Student: The target is a DUF4258 domain-containing protein from Algoriphagus, possibly just one domain of it.

Target sequence: MNQKAFEKIRKIAFNALEPVDRESLTESWEDAVVKESENQFLVTFKTFEDLIKGPLTVLIDKKTKEVLMIQPRG

Starting antibody Fv, numbered sequentially along its heavy (H:) and light (L:) chains: VH: EVQLVESGGGLVQPGGSLRLSCAASGFTLSKYDMHWVRQAPGKGLEWVAYITATRRTTSYADSVKGRFTISADTSKNTAYLQMNSLRAEDTAVYYCARELSRYYGALDYWGQGTLVTVSS VL: DIQMTQSPSSLSASVGDRVTITCRASQSINNDLAWYQQKPGKAPKLLIYSASRLQSGVPSRFSGSRSGTDFTLTISSLQPEDFATYYCQQSLDLSYTFGQGTKVEIK

Here is the predicted structure of the unmutated complex.
Amino acid sequence: MNQKAFEKIRKIAFNALEPVDRESLTESWEDAVVKESENQFLVTFKTFEDLIKGPLTVLIDKKTKEVLMIQPRG
Amino acid sequence: EVQLVESGGGLVQPGGSLRLSCAASGFTLSKYDMHWVRQAPGKGLEWVAYITATRRTTSYADSVKGRFTISADTSKNTAYLQMNSLRAEDTAVYYCARELSRYYGALDYWGQGTLVTVSS
Amino acid sequence: DIQMTQSPSSLSASVGDRVTITCRASQSINNDLAWYQQKPGKAPKLLIYSASRLQSGVPSRFSGSRSGTDFTLTISSLQPEDFATYYCQQSLDLSYTFGQGTKVEIK
């Protein structure tokens, strides 16, 4: 999957974040790291709480584009 | 007070070009995604394009890809829509709109619109 | 592209009526759905964002709900100032789509 296809996935993941999590981002949603598994995209955002809480990751179903969950932190 | 003022509309022949401006006040344009939405006379709303606050990402409706370019100049707090190779079906009132902070996808402030007429 | 099918295209109603307008998305769009009101000669006004959240300054008689890919705007008791055209709009990814609109007219 090319870099442009990941732009859409980053946007979907960012749109799923609660306001408090959006405020914690240290970079633009455009910089989120996308990892691909068999059935899911894992979209990880950097936050100023990462050292204490761990990374902020959103799971998205590859086929449906449904946001499955935001991984528990910490 | 948040305001958006579009300008640059007018009458143009098919194949011609126009550049629309959207002057923003009451907020810093570099903190919001900005959109263009058009409405043909008597018709519904059609999303045209947007540019992210960072200006790193642009996206366009299929009907305008390759012909229209959205841009922004943060020093003038102004967004632009460059429209090339205009067609009769591009005739519409063009609105600029700001995307609601923290609620991406919803357009909370709109300008008054500027009319573009593409006719021989 | 994601299509938004809005129904009905128009309706006639009286002040005090409960009015329901529906949008159906052609695929899952999560809760990325907004509703707008537009009066003749004016720019649209945001009513509802994220499927069900009321924009600041919008009367509480407006509400939004979601069931799967079906989204509903409800006006619990129609007021004279509510006669307008209503649009839904999806924002799942980088591409945005409006429904075709529903005109609410006085009976």

Tutor: Structures and binding outcomes here are all computed, not measured.

Student: After H:Y104->F and L:D93->R, does binding to the target go down?

Tutor: Yes, predicted binding falls sharply. In the template, our best design so far, H:Y104 rests against target residues N15 and R22, and L:D93 against K8 and I12 (target residues take no prefix). The variant has no reliable placement. Arginine beside K8 may be repelled, but neither change is tested alone.

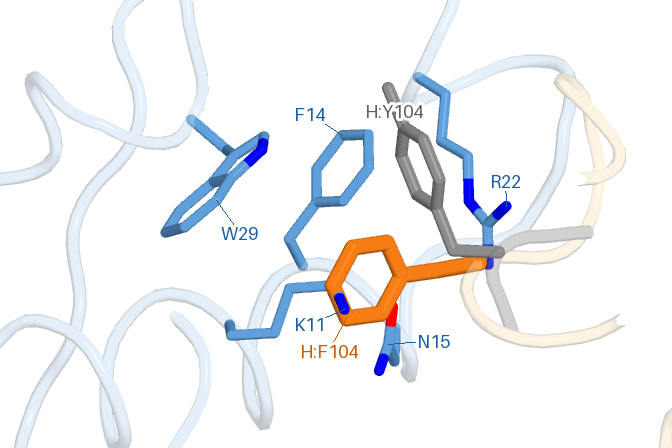
H:Y104->F overlaid on the template's pose near N15 and R22, with the old side chain gray, the new orange and target residues blue. Here and below, any dashes link polar atoms that lie close in one sampled model; the text follows the consensus of the predictions, so the two can differ.

Student: Does pairing H:Y104->F with L:S91->L make the association less stable?

Tutor: Yes, it is modelled as much less stable. The phenylalanine only grazes R22. L:L91 keeps serine's backbone hydrogen bond to N15, but L:Y96 loses its bond to K11, and framework residue L:R66 its salt bridge to E66. The bulkier leucine or the missing tyrosine hydroxyl may shift the fit.

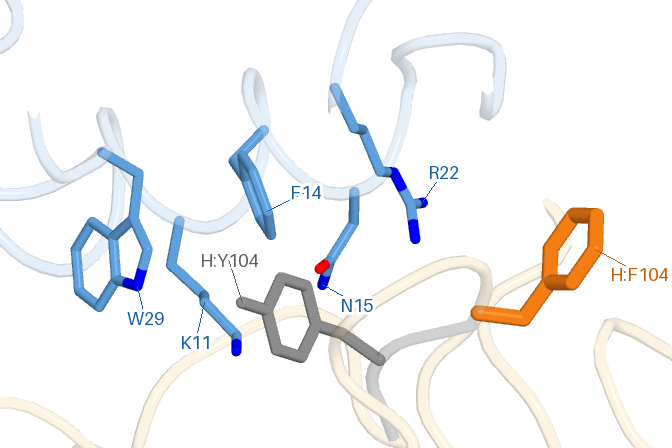
H:Y104->F beside target residues F14, N15 and R22.

Student: Tell me whether H:T57->S with L:N30->L affects binding.

Tutor: It seems to: predicted binding weakens. In CDR-H2, serine keeps threonine's hydrogen bonds to E30 and also reaches E7. In CDR-L1, asparagine lay against E66 and V67, bonding to the V67 backbone; leucine cannot do that with its side chain and meets A16 instead. L:S28 and L:R66 also release E66, so I suspect the light-chain change.

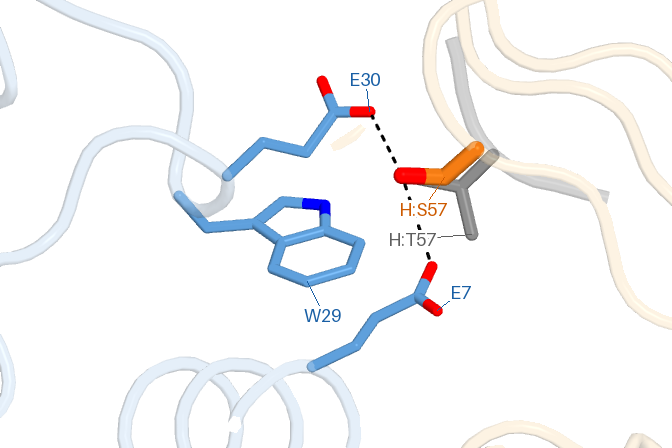
H:T57->S with target residues E7, W29 and E30.

Student: Would H:Y104->E and L:L92->Q make the binder better?

Tutor: Probably not; the prediction looks worse. Glutamate trades the ring's packing on N15 and R22 for a salt bridge to R22. Glutamine still touches I12 but loses leucine's backbone bond to N15. The added charge pairing apparently fails to repay the looser hold on N15.

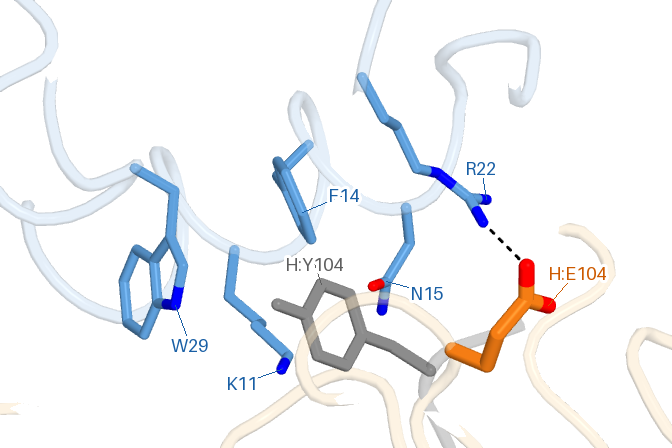
H:Y104->E near target residues N15 and R22.

Student: Is the variant with L:S91->H and L:D93->Y stronger or weaker than the template?

Tutor: Much weaker, by prediction. These CDR-L3 positions sit against N15, K8 and I12 in the template. Two rings might crowd that helix, but the variant's placement is too uncertain to tell.

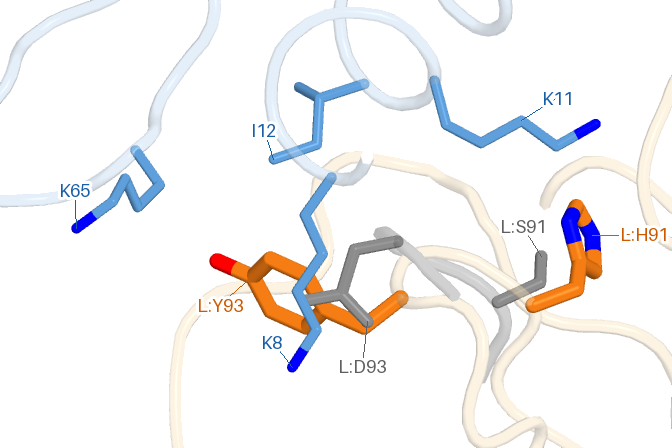
L:S91->H and L:D93->Y with target residues K8, K11 and I12.

Student: After L:S91->R and L:D93->N, does binding drop?

Tutor: Yes, it is predicted to drop steeply, again without a trustworthy arrangement. Asparagine keeps aspartate's size but removes the negative charge near K8, while arginine adds bulk and positive charge by N15. Either could suit this lysine-bearing helix poorly.

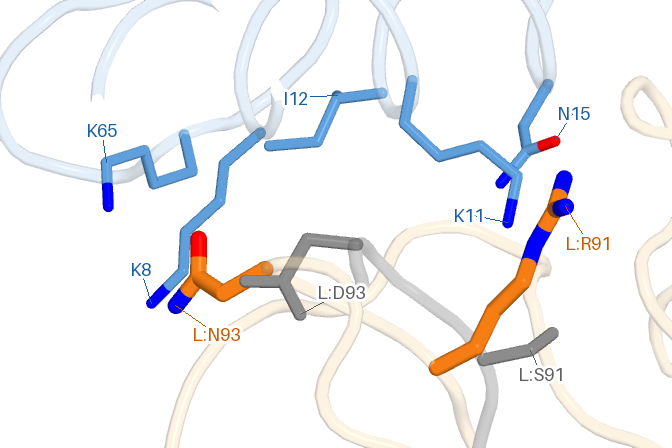
L:S91->R and L:D93->N overlaid on the template's pose near K8, I12 and N15.

Student: Do H:T57->N and H:R102->K destabilize the association?

Tutor: Yes, computed stability is far lower. Asparagine touches E7 and still bonds to E30, but threonine's backbone bond to E30 is gone. In CDR-H3, lysine bonds to R22 through the backbone, where arginine only brushed P19 and R22. L:L92 also loses its bond to N15. The lost backbone bonds may matter, though they hardly explain so large a fall.

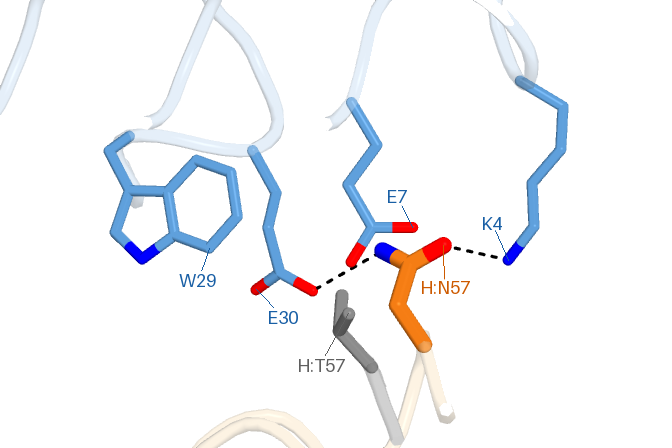
H:T57->N with target residues E7, W29 and E30.

Student: Tell me whether L:D93->E with L:L94->V affects binding.

Tutor: It seems to: modelled binding weakens greatly. Glutamate stays on K8 and gains a salt bridge to K65, but leaves I12. Leucine covered E7, K8 and K11, whereas the shorter valine just skims K8. Hydrogen bonds to K11, N15 and V67 disappear too. H:D33 and H:E99 gain salt bridges to K11, which apparently cannot replace a snug CDR-L3.

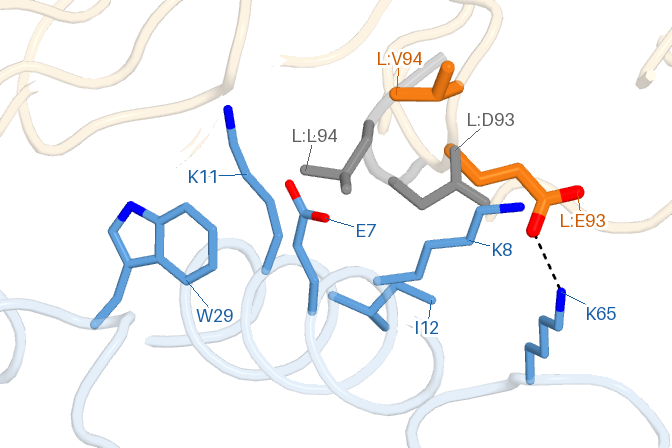
L:D93->E and L:L94->V among target residues E7, K8, K11, I12 and K65.

Student: Would L:N30->D and L:D93->Q improve the binder?

Tutor: Probably not; it looks far worse in the prediction, with no dependable binding position. Aspartate lacks the amide that could donate a bond to the V67 backbone, and puts negative charge by E66. Glutamine removes the charge near K8. Both are plausible causes.

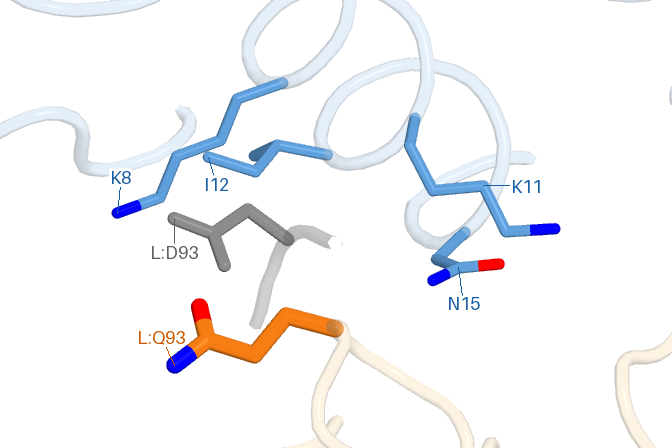
L:D93->Q near target residues K8, I12 and N15.

Student: Is the H:R56->E variant a stronger or weaker binder than the template?

Tutor: Far weaker, as modelled, and this change stands alone. Arginine lay against E30 and formed a salt bridge with D31. With glutamate no convincing complex emerges, probably because that acidic patch repels it.

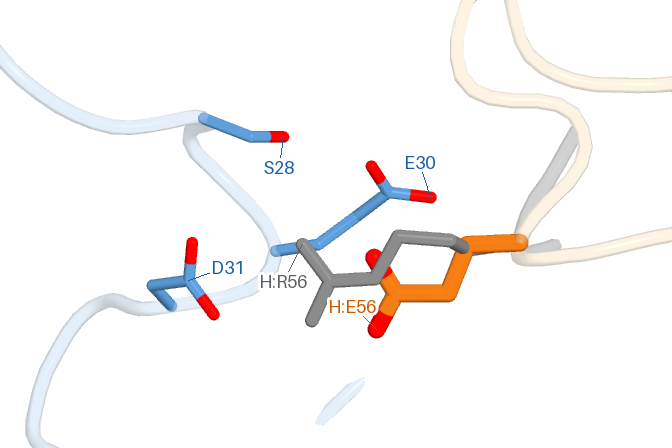
H:R56->E overlaid on the template's pose beside E30 and D31.

Student: After H:R56->K and L:D32->Y, does binding decline?

Tutor: Yes, it is expected to decline. Lysine preserves arginine's contacts with E30 and D31. Tyrosine packs on N15, which aspartate scarcely reached, and bonds to its backbone and to R22. However, L:S28, L:N30 and L:R66 lose their polar links to E66 and V67, so the ring may push CDR-L1 off that loop.

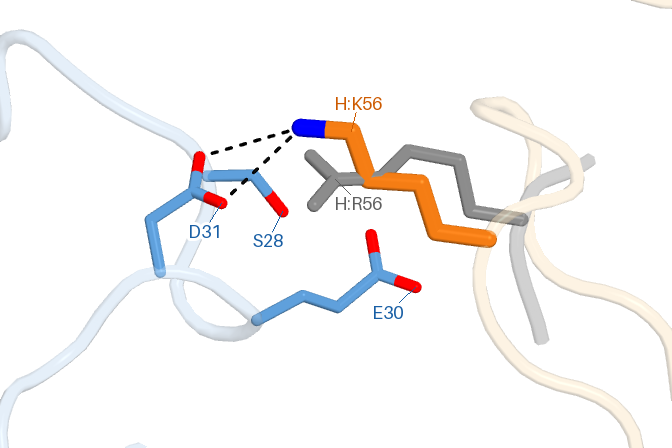
H:R56->K with target residues S28, E30 and D31.

Student: Do H:D33->E and H:L100->D make the association less stable?

Tutor: No, it is predicted to become more stable, and this variant becomes the template. In CDR-H1, aspartate had no consistent contact; the longer glutamate forms a salt bridge with K11 and a hydrogen bond to W29. H:E99 also pairs with K11, H:T52 meets W29 and H:S101 meets F14. Surrounding the lysine with acids plausibly helps. H:100 makes no lasting contact before or after, but could contribute indirectly.

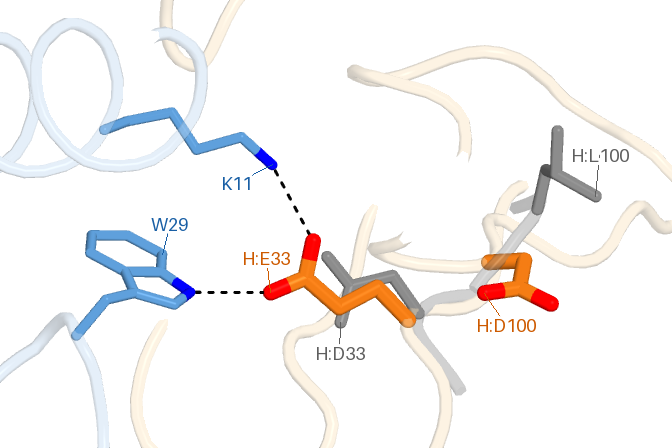
H:D33->E and H:L100->D with target residues K11 and W29.

Student: Tell me whether H:T52->S affects binding.

Tutor: It seems to: predicted binding improves, so we carry it forward. Serine keeps the hydrogen bond to E30 and gives up threonine's packing on W29 and E30. H:T57 now meets W29 and H:Y50 meets K11, though H:S101 leaves F14. Dropping a methyl group may let CDR-H2 settle more comfortably.

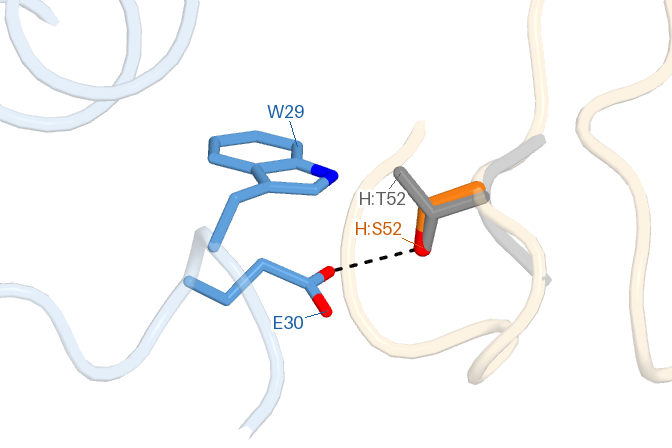
H:T52->S beside target residues W29 and E30.

Student: Would H:Y50->R and L:Q27->D make the binder better?

Tutor: Probably not; the computed result is much worse. Tyrosine lay against K11, while arginine only brushes W29, perhaps kept from the lysine by like charge. Aspartate loses glutamine's faint touch on T64 and K65. Packing on W29 and V67 also thins out.

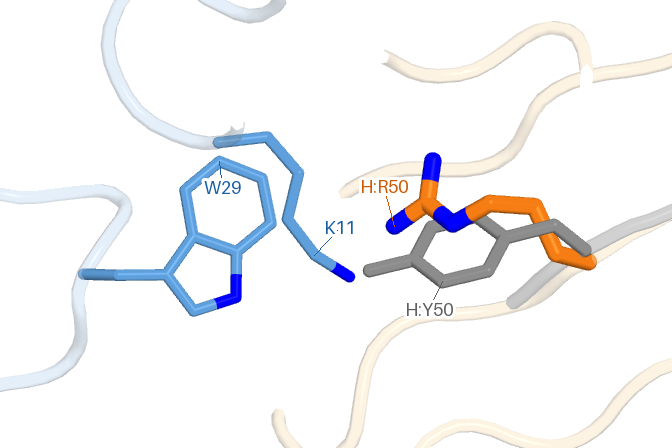
H:Y50->R near target residues K11 and W29.

Student: Is the variant with H:S101->Q and L:D32->G stronger or weaker than the template?

Tutor: Stronger, by prediction, so both changes stay. Glutamine only grazes P19 and R22, much as serine grazed R22, and glycine gives up aspartate's slight contact with N15. The gains lie nearby: H:Y103 packs on A16 and E18, and H:Y104 bonds to N15 backbone to backbone. H:Y104 loses its packing on R22, and H:E33 and L:L94 leave W29. Glycine may make room for CDR-H3, but the two effects cannot be separated.

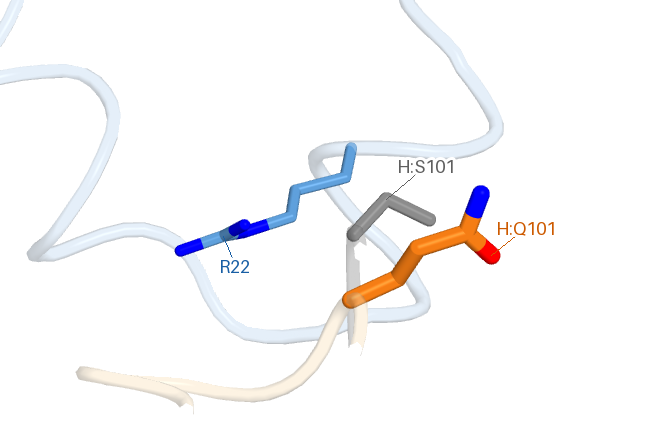
H:S101->Q near target residue R22.

Student: Which design is best overall?

Tutor: That last one, predicted to bind far better than the start, with a confidently modelled interface. It carries H:D33->E, H:T52->S, H:L100->D, H:S101->Q and L:D32->G.

Its sequence is: VH: EVQLVESGGGLVQPGGSLRLSCAASGFTLSKYEMHWVRQAPGKGLEWVAYISATRRTTSYADSVKGRFTISADTSKNTAYLQMNSLRAEDTAVYYCAREDQRYYGALDYWGQGTLVTVSS VL: DIQMTQSPSSLSASVGDRVTITCRASQSINNGLAWYQQKPGKAPKLLIYSASRLQSGVPSRFSGSRSGTDFTLTISSLQPEDFATYYCQQSLDLSYTFGQGTKVEIK

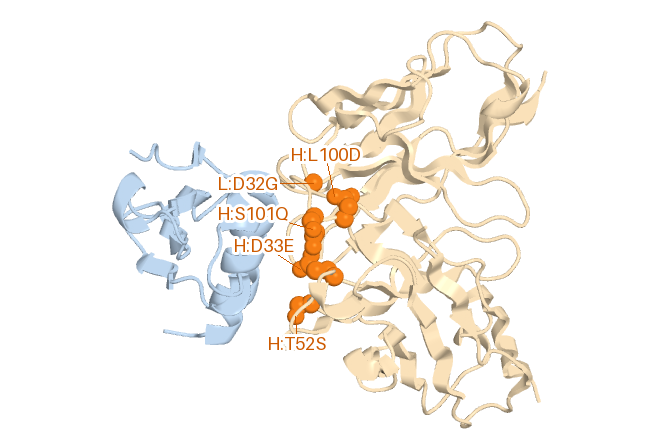
The final complex, with the target pale blue, the binder pale orange and side chains that differ from the start as orange spheres.

Student: What does this target want from a binder?

Tutor: The predictions favor a positive side chain at H:56 for D31, with small hydroxyl residues at H:52, H:54 and H:57 bonding to E30. Around K11 they favor glutamate at H:33 and tyrosines at H:50 and L:96.

Along the helices, they favor keeping CDR-L3's serine, leucine, aspartate and leucine at L:91 to L:94, for packing and backbone bonds to N15. Tyrosines at H:103 and H:104 cover N15, A16 and E18, and L:R53 pairs with E18. The E66–V67 loop suits polar L:S28 and L:N30 and positive L:R66.

The clearest thing to avoid is an acid at H:56. Bulk at L:91 or L:32, arginine at H:50 and replacements for L:D93 also look unfavorable, though those were only tried in pairs. New salt bridges tend not to pay when they come with lost packing and backbone bonds.